Biochemist: The target is an ASCH domain-containing protein from Bacillota: MIYKMKLLENEFNNIKHNGKILEVRLNDEKRKNIKSGDEIIFYKLPYMKEYIGVYVEQVYVFSSFLEVYTKFPKEYFGYSNISMEEIMKKIYTIYTKEQEKVKGVMVIKFRVESKSYQ

The starting binder is an antibody Fv: VH: EVQLVESGGGLMRPGGSLKLSCAASGFTFSKYDMSWVRQTPEKRLEWVAYISNDSGVKYYADTEKGRFTISRDNAKNTLYLQLSSLKIEDTAMYYCVRLQTPRNGTMYWGQGTSVTVSS VL: DIKMTQSPSSMYASLGERVTFTCKASQDVLQRVSWFQQRPGKSPKTLIYRASRLADGVPSRFSGSGSGQDYSLTISSLEYEDMGVYFCLQYLDMPRTFGGGTKLELK

Backbone model:
């Protein structure tokens, strides 16, 4: 399957420039079927004129965001000099604790195509 | 070597039903998404249905929606297509197709099984 | 559904000739286009995927190009074994949709 997803400009740029290979979302119904071997087209917000095609390598499910950012190196999210406290503060400006509790957290590990003629 | 062998085609009357089978060998069947594609007597190719490797996702062309059912049995390395409420326009060669992966862009096609619907 | 339009429906060419097939999508398909060859009496075979990438075992005389809505397949020097029908497919959106095909015949 090919899925289409939107990224905030900074997260999109992390794929392009900072080695981001993990995307973190709520484990909601529209995403639960994404699996290894699928493709994702990430569109850059707000104008959605730029995109990056990636292949899904692995999908993980966790009960919390803290567990996710403890499990993987920060570099895989495209982060470098940011503390765990700062990451968690940033995440909870986007998602609520109740959403995390009810839905859980999905992590998509992906590989960017080495050549693209976009 | 990838092998896909379709069977179960035949001559049917309108309103009839058939179940097509595709026996897969030479690869790990449970790792691949699969599809059915048909070729009409006019030689046009039409995508019919899709099933993910774990059966978690199924998709049907609008013209077949509600009449056809795709399924798979990963323990038996077999893909299925249940055809129901057959119409004359369902007359075609039906191909089993192994879909491409990130590592291999090749779609692999079986030799097909013929379905003819006539009154 | 995304419509794929191939023209012409048939063409004639001589051995050694450069041949170009075209396919137009009804919307941008982000280069998610494959090309297939169907020789007489045979099943389709993948030639090109992702608009320009050669499938395994396909001779280098085949090439693909395009972006947006406009895609092409080229045979640099036609050989006898290249006779058949050529199809394009978009695989960006479900349902996947084929072009109507272009039949290549020896002149």
């Amino acid at each position: 399957m090919i899925y289409k997803m939107k990224l905030l400009e900074n997260e999109f740029n992390n794929i392009k420039h900072n080695g981001k290979i993990l995307e973190v979302r709520l484990n909601d119904e529209k995403r639960k079927n994404i699996k290894s071997g699928d493709e994702i087209i990430f569109y850059k917000l707000p104008y959605m004129k730029e995109y990056i095609g990636v292949y899904v390598e692995q999908v993980y499910v966790f009960s919390s965001f803290l567990e996710v950012y403890t499990k993987f190196p920060k570099e895989y999210f495209g982060y470098s000099n940011i503390s765990m406290e700062e990451i968690m503060k940033k995440i909870y400006t986007i998602y609520t604790k109740e959403q995390e509790k009810v839905k859980g957290v999905m992590v998509i590990k992906f590989r960017v195509e080495s050549k693209s003629y976009q | 070597e990838v092998q896909l062998v379709e069977s179960g085609g035949g001559l049917m009357r309108p309103g009839g039903s058939l179940k097509l089978s595709c026996a897969a060998s030479g690869f790990t069947f449970s790792k691949y998404d699969m599809s059915w594609v048909r070729q009409t007597p006019e030689k046009r190719l039409e995508w019919v249905a899709y099933i993910s490797n774990d059966s978690g996702v199924k998709y049907y062309a609008d013209t077949e929606k509600g009449r056809f059912t795709i399924s798979r049995d990963n323990a038996k390395n077999t893909l299925y297509l249940q055809l129901s409420s057959l119409k004359i326009e369902d007359t075609a060669m039906y191909y089993c197709v192994r879909l491409q992966t990130p590592r291999n862009g090749t779609m692999y096609w079986g030799q097909g099984t013929s379905v003819t619907v006539s009154s | 559904d995304i419509k794929m339009t191939q023209s012409p429906s048939s063409m004639y060419a001589s051995l050694g000739e450069r041949v170009t097939f075209t396919c137009k999508a009804s919307q941008d398909v982000l280069q998610r286009v494959s090309w297939f060859q169907q020789r007489p009496g045979k099943s389709p075979k993948t030639l090109i995927y992702r608009a320009s990438r050669l499938a395994d075992g396909v001779p280098s005389r085949f090439s693909g190009s395009g972006s947006g809505q406009d895609y092409s397949l080229t045979i640099s020097s036609l050989e006898y074994e290249d006779m058949g029908v050529y199809f394009c497919l978009q695989y960006l959106d479900m349902p996947r949709t084929f072009g109507g095909g272009t039949k290549l015949e020896l002149k």

Where do they meet?

Structural biologist: On a patch of target strands and loops. I number each chain sequentially, marking heavy-chain residues H: and light-chain residues L:, with no prefix for the target. The heavy chain covers M1, N33, K35, G37 and Y55. The light chain lies against I2, I41 and Y51 and pairs charges with K4, E39 and E113. All structures and binding effects here are computed and would need experimental confirmation.

Biochemist: Evaluate a candidate with H:Y50G, L:S52D, L:R53Y and L:Y91F.

Structural biologist: H:Y50 rests on M1, L:Y91 rests on I2, and L:R53 forms a salt bridge with E113. L:S52 has no stable contact. Predicted affinity falls sharply, with no reliable pose to inspect. Losing both the ring against M1 and a charge pair could explain it.

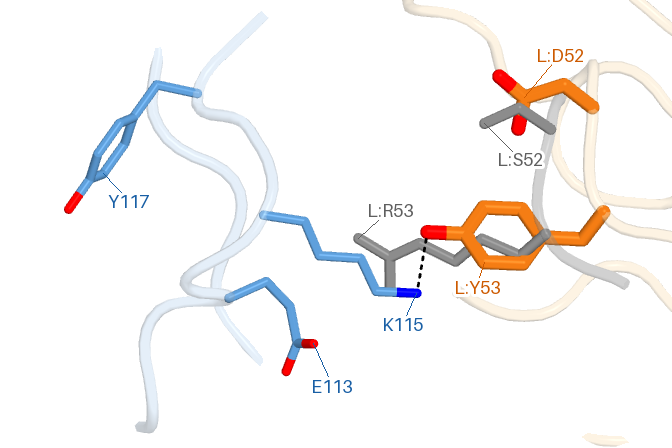
L:R53Y and L:S52D near E113, K115 and Y117, with old side chains gray, new ones orange and target residues blue. Each close-up shows one of several predicted models, with close polar atoms joined by dashes; the discussion ignores those that don't recur across predictions.

Biochemist: How would binding shift with L:R32N, L:R50K, L:S52W and L:Y91F?

Structural biologist: L:R32 pairs with E39, L:R50 grazes E113 and S116, L:S52 is free, and L:Y91 meets I2. Binding would likely weaken greatly, and the pose becomes uncertain. Neutral asparagine cannot keep the salt bridge to E39, which is one possible cause.

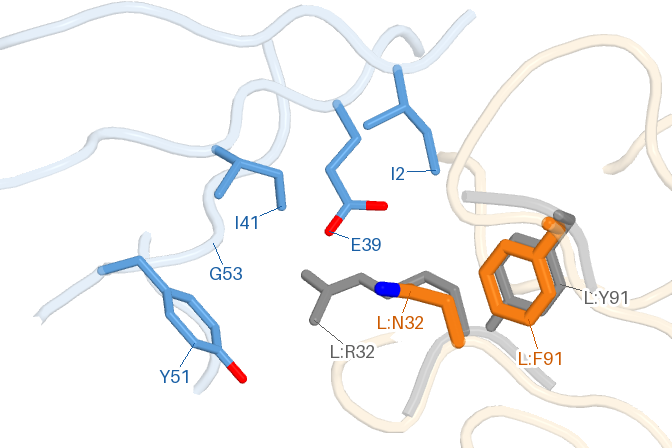
L:R32N and L:Y91F near I2, E39 and I41, overlaid on the earlier design's pose.

Biochemist: How would H:D33G, L:L30F and L:D93T change engagement?

Structural biologist: H:D33 pairs with K35, though it lies near the like-charged D38. L:L30 sits against I41 and Y51, and L:D93 pairs with K4. Modelled engagement is much weaker, without a dependable pose. Removing acidic partners for the target's lysines may hurt, as may the bulkier ring.

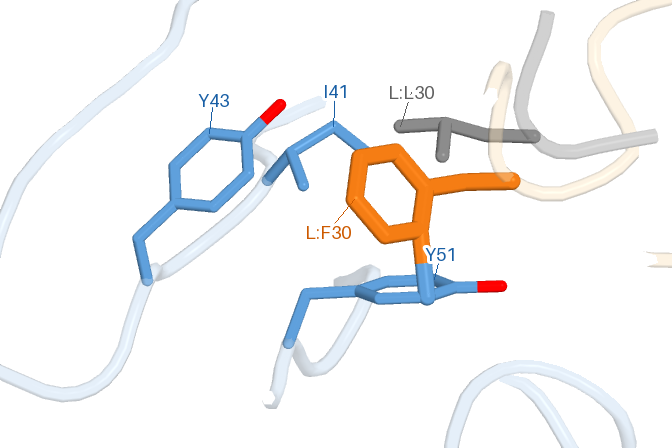
L:L30F beside I41, Y43 and Y51.

Biochemist: Do H:Y50P, L:L30F and L:L92T improve or spoil binding?

Structural biologist: The original residues touch M1, the I41 and Y51 patch, and K4, respectively. The prediction is that they spoil it badly, leaving the placement unresolved. Proline removes a ring and a backbone hydrogen-bond donor, so it might distort the support for M1.

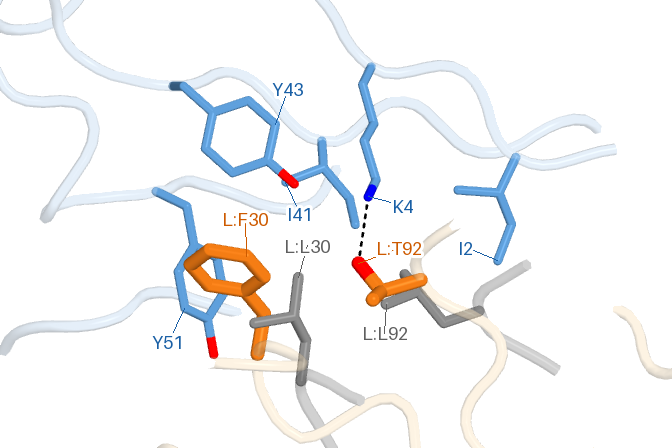
L:L30F and L:L92T near K4, I41 and Y51.

Biochemist: How do H:G56D, L:R50S and L:R53S alter recognition?

Structural biologist: H:G56 brushes N33. L:R50 lies at the edge of E113, and L:R53 pairs with it. Predicted recognition is far worse, and no trustworthy pose emerges. Stripping positive charge from around that glutamate is a plausible cause.

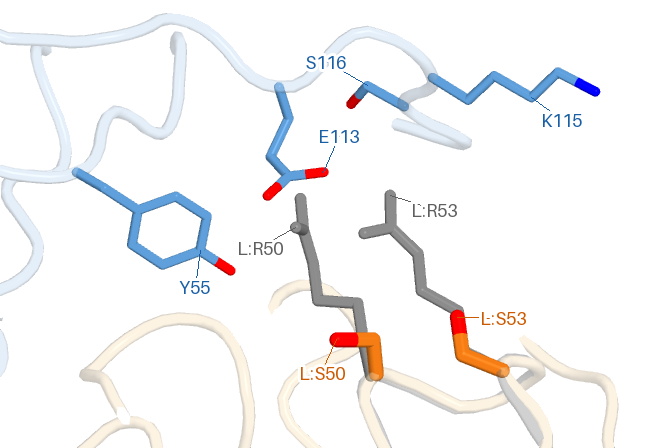
L:R53S and L:R50S near E113, K115 and S116, overlaid on the earlier design's pose.

Biochemist: What is expected from H:D33P, H:Y50F and L:R53L?

Structural biologist: These positions contact K35, M1 and E113, respectively. Expect greatly diminished binding, again with no settled pose. Neither proline nor leucine can maintain a salt bridge, so the mild tyrosine replacement need not be responsible. The starting sequence remains the best design so far.

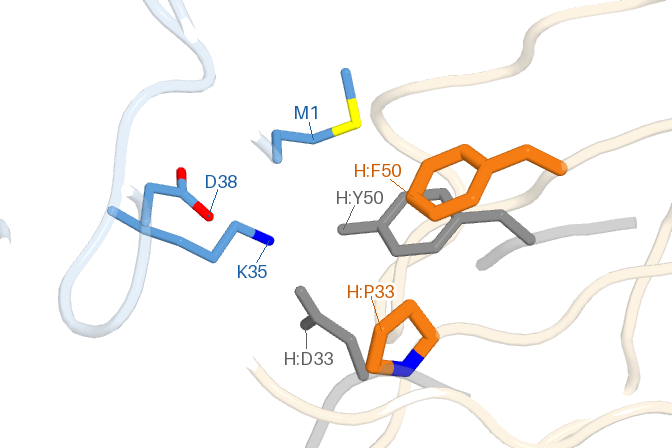
H:D33P and H:Y50F near M1, K35 and D38.

Biochemist: What do H:S52K, H:Q100G and H:P102A do to affinity?

Structural biologist: H:S52 only skims K35, H:Q100 has no lasting contact, and H:P102 lies on G37 and Y55. Predicted affinity increases, and all three replacements carry forward.

H:K52 lies against N33 and forms a salt bridge with D38, despite nearby K35. H:A102 keeps Y55 and makes a backbone-to-backbone hydrogen bond with G37. Unlike proline, alanine has a backbone NH to offer a strand edge. H:G100 stays out of contact, while H:D54 gains a hydrogen bond to N33. The new polar pairings probably help, though their contributions cannot be separated.

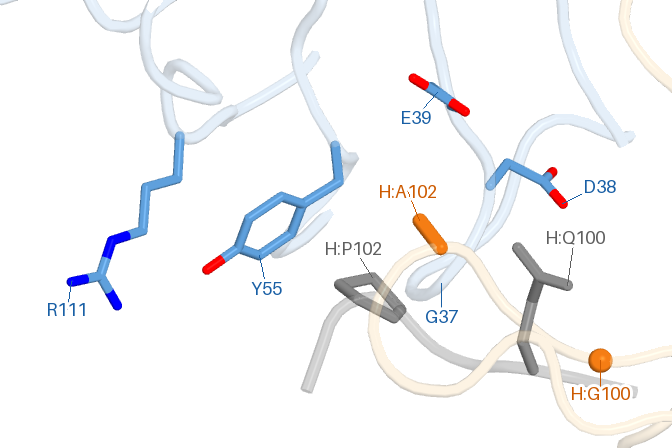
H:P102A and H:Q100G near G37, D38 and Y55.

Biochemist: Would binding shift with H:K52R, H:D54Y and L:R32W?

Structural biologist: H:K52 contacts N33 and D38, H:D54 hydrogen-bonds to N33, and L:R32 touches I2 while pairing with E39. It would likely weaken severely, and the pose is no longer credible. Larger side chains may crowd these sites, and tryptophan offers E39 no charge.

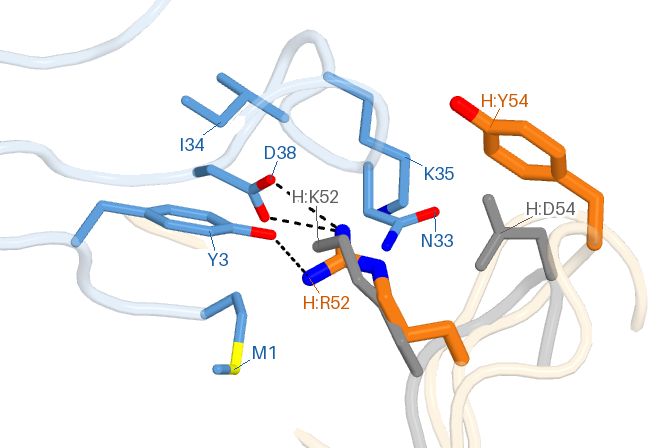
H:K52R and H:D54Y near N33, K35 and D38.

Biochemist: What happens to engagement with H:K52S, H:G56A, H:N104H and L:R32Y?

Structural biologist: H:K52 and L:R32 pair with D38 and E39, H:G56 grazes N33, and H:N104 has no regular partner. Modelled engagement weakens, so none is kept.

H:S52 loses the lysine's contacts, while H:A56 and H:H104 add nothing. L:Y32 touches I2 and I41 and hydrogen-bonds to E39. That neutral bond probably cannot make up for the lost charge pairing with this acidic stretch.

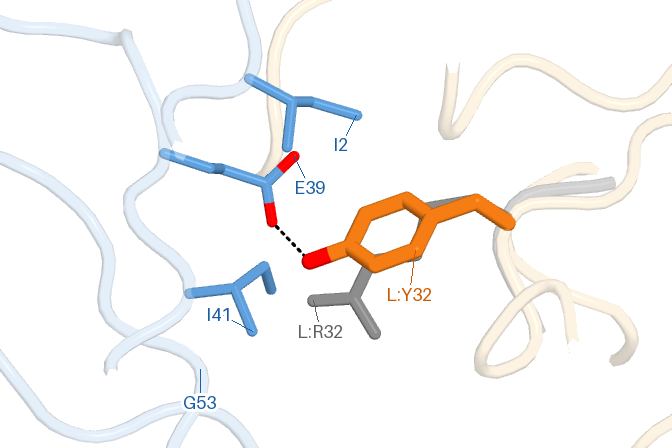
L:R32Y beside I2, E39 and I41.

Biochemist: Do H:K58I, L:L30I and L:Q31L help or harm binding?

Structural biologist: Only L:L30 has steady contacts, with I41 and Y51. The replacements are predicted to help, giving a new best design so far.

L:I30 keeps the same partners, and H:I58 and L:L31 make no firm contact. Nearby, L:D28 gains a hydrogen bond to Y51, and L:R32 picks up E113 as L:R53 releases it. Isoleucine's branching may seat the loop better, but no candidate isolates it.

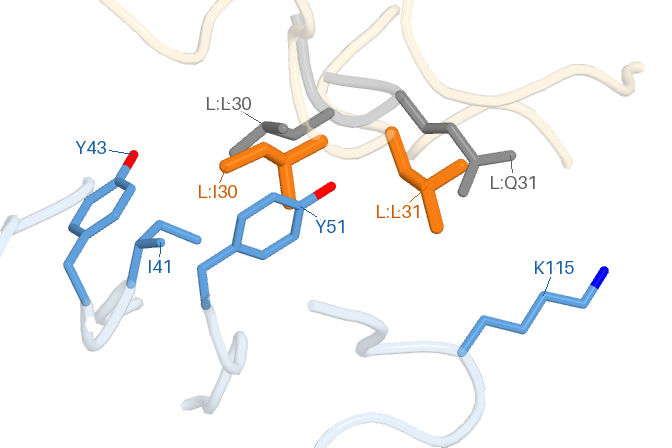
L:L30I and L:Q31L near I41, Y51 and K115.

Biochemist: How does recognition respond to H:D54S, L:D28L and L:I30Y?

Structural biologist: H:D54 hydrogen-bonds to N33, L:D28 does the same with Y51, and L:I30 nestles against I41 and Y51. Predicted recognition worsens.

H:S54 scarcely reaches N33, and L:L28 loses contact. L:Y30 extends to Y43, but the wider contact apparently does not offset the lost hydrogen bonds.

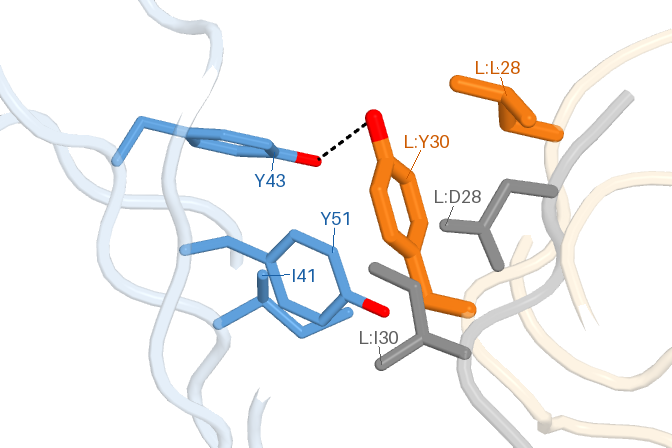
L:I30Y and L:D28L near I41, Y43 and Y51.

Biochemist: What outcome is expected for H:V57L, L:D28E and L:I30L?

Structural biologist: H:V57 touches M1 and N33, L:D28 bonds to Y51, and L:I30 meets I41 and Y51. Expect diminished binding, so the best design so far stands.

The leucines keep their predecessors' partners, but L:E28 loses Y51 and H:D54 lets go of N33. Glutamate retains the charge, which suggests that aspartate's shorter reach suits Y51.

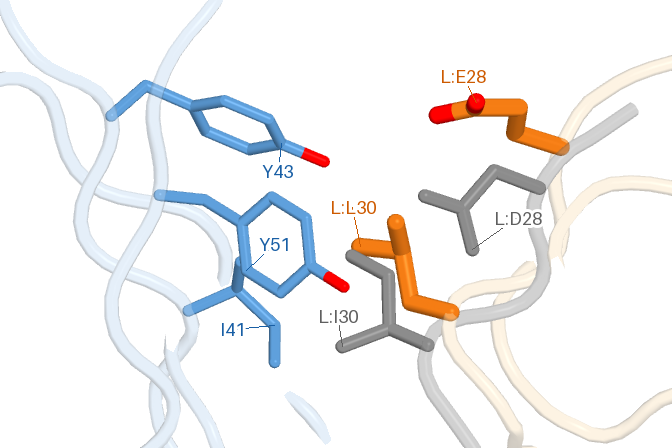
L:I30L and L:D28E near I41, Y43 and Y51.

Biochemist: Evaluate H:N53D, H:D54M, H:L99G and L:R53N.

Structural biologist: H:N53 lies against K35, and H:D54 bonds to N33. H:L99 and, by now, L:R53 have no stable partner. Predicted affinity increases, and all four carry forward.

H:D53 stays against K35, where negative charge should be welcome, though no salt bridge appears. The other new residues make no steady contact. H:K52 gains M1 and Y3, and H:K31 gains a backbone hydrogen bond to K35. This repositioning may outweigh the loss of the H:D54 bond and of the salt bridges from H:D33 to K35 and L:R50 to E113. Those contacts therefore look dispensable here.

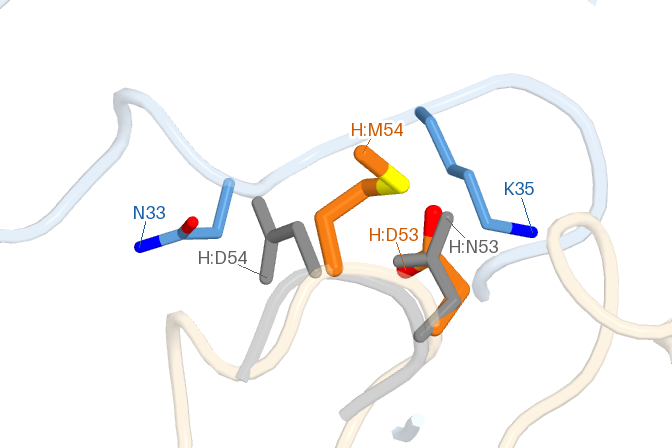
H:N53D and H:D54M near N33 and K35.

Biochemist: How would binding shift with H:D33F, H:Y50F, H:D53Y and H:Y59N?

Structural biologist: H:D33 hydrogen-bonds to the backbone of M1, H:Y50 and H:Y59 lie against M1, and H:D53 touches K35. It would likely weaken greatly.

Both phenylalanines touch M1, and H:Y53 keeps K35 while bonding to D38. However, the backbone bond to M1 is gone, H:N59 loses contact, and H:K52 loses Y3 and N33. The added rings may displace that lysine.

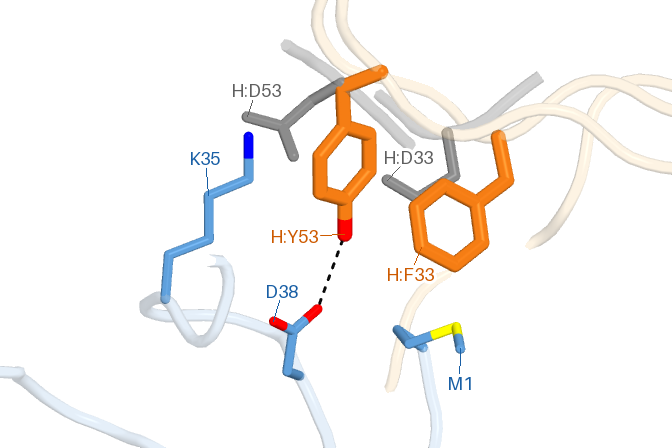
H:D53Y and H:D33F near M1, K35 and D38.

Biochemist: How would H:Y59H, L:R32K and L:D93S change engagement?

Structural biologist: H:Y59 rests on M1. L:R32 touches I2, pairs with E39 and E113, and hydrogen-bonds to S116. L:D93 pairs with K4. Modelled engagement is about unchanged, and the replacements are not kept.

L:K32 preserves I2 and the salt bridges but not the S116 bond, suggesting that charge matters most there. L:S93 hydrogen-bonds to K4, and H:H59 only brushes M1. A new salt bridge from H:D53 to K35 may offset the losses.

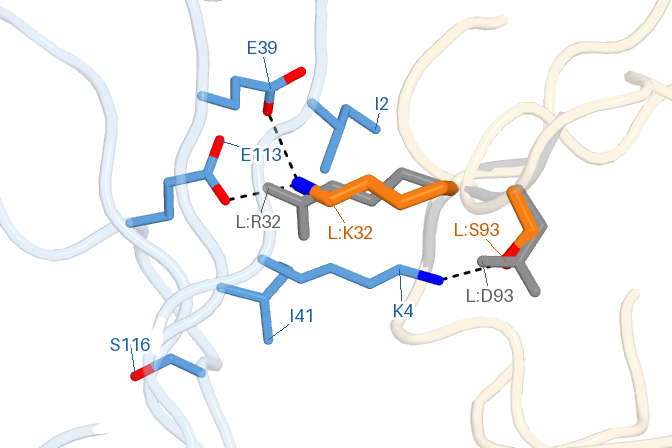
L:R32K and L:D93S near K4, E39 and E113.

Biochemist: Do H:D53Q, H:G56N, H:V57Y and L:I30W improve or spoil binding?

Structural biologist: H:D53 touches K35, H:G56 skims N33, H:V57 meets M1 and N33, and L:I30 contacts I41, Y51 and S116. They are predicted to spoil it badly.

H:Q53 and H:Y57 keep the same partners, H:N56 settles against N33, and L:W30 adds K4 and Y43 but leaves S116. Meanwhile, H:D33 and H:K52 lose their hydrogen bonds to the target's backbone. The extra bulk probably pushes these anchors out of place.

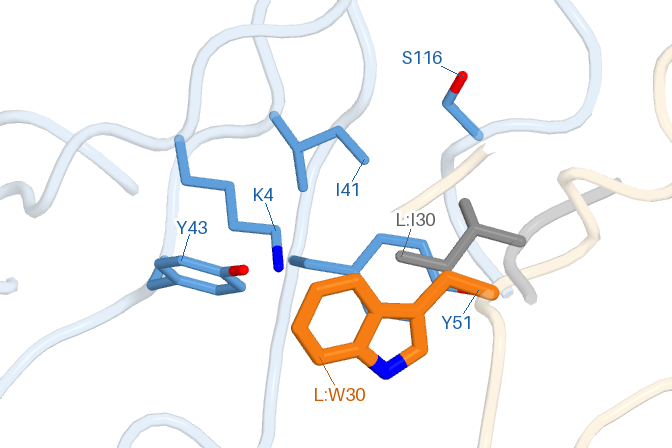
L:I30W among K4, I41, Y43, Y51 and S116.

Biochemist: Which design is best overall?

Structural biologist: The one carrying H:S52K, H:N53D, H:D54M, H:K58I, H:L99G, H:Q100G, H:P102A, L:L30I, L:Q31L and L:R53N. It has a confidently modelled interface and is predicted to bind far better than the start.

Its sequence is: VH: EVQLVESGGGLMRPGGSLKLSCAASGFTFSKYDMSWVRQTPEKRLEWVAYIKDMSGVIYYADTEKGRFTISRDNAKNTLYLQLSSLKIEDTAMYYCVRGGTARNGTMYWGQGTSVTVSS VL: DIKMTQSPSSMYASLGERVTFTCKASQDVILRVSWFQQRPGKSPKTLIYRASNLADGVPSRFSGSGSGQDYSLTISSLEYEDMGVYFCLQYLDMPRTFGGGTKLELK

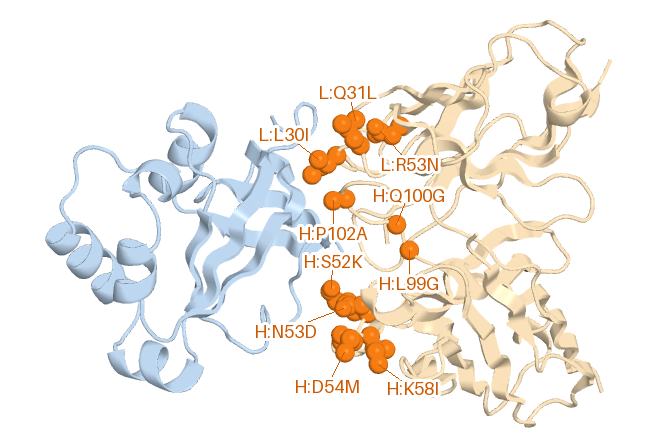
The final complex, with the target pale blue, the binder pale orange and side chains that differ from the start as orange spheres.

Biochemist: What does this target want from a binder?

Structural biologist: The predictions favor positive charge facing its acidic residues: lysine at H:52 for D38, and arginine or lysine at L:32 for E39 and E113. H:R103 also pairs with E57, though it is never varied. K4 suits aspartate at L:93, with serine apparently tolerated, and K35 suits aspartate at H:53.

They also favor hydrogen bonds to the target's backbone, from H:D33 to M1, H:K52 to N33 and H:A102 to G37. H:Y50, H:V57 and H:Y59 surround M1, and L:Y91 covers I2. The I41 and Y51 patch suits compact isoleucine at L:30, beside a short aspartate at L:28.

They argue against aromatic rings at L:30, neutral residues at L:32 and added bulk around H:K52. These lessons come from combined replacements, but they suggest that extra contact is a poor trade when it displaces the polar anchors.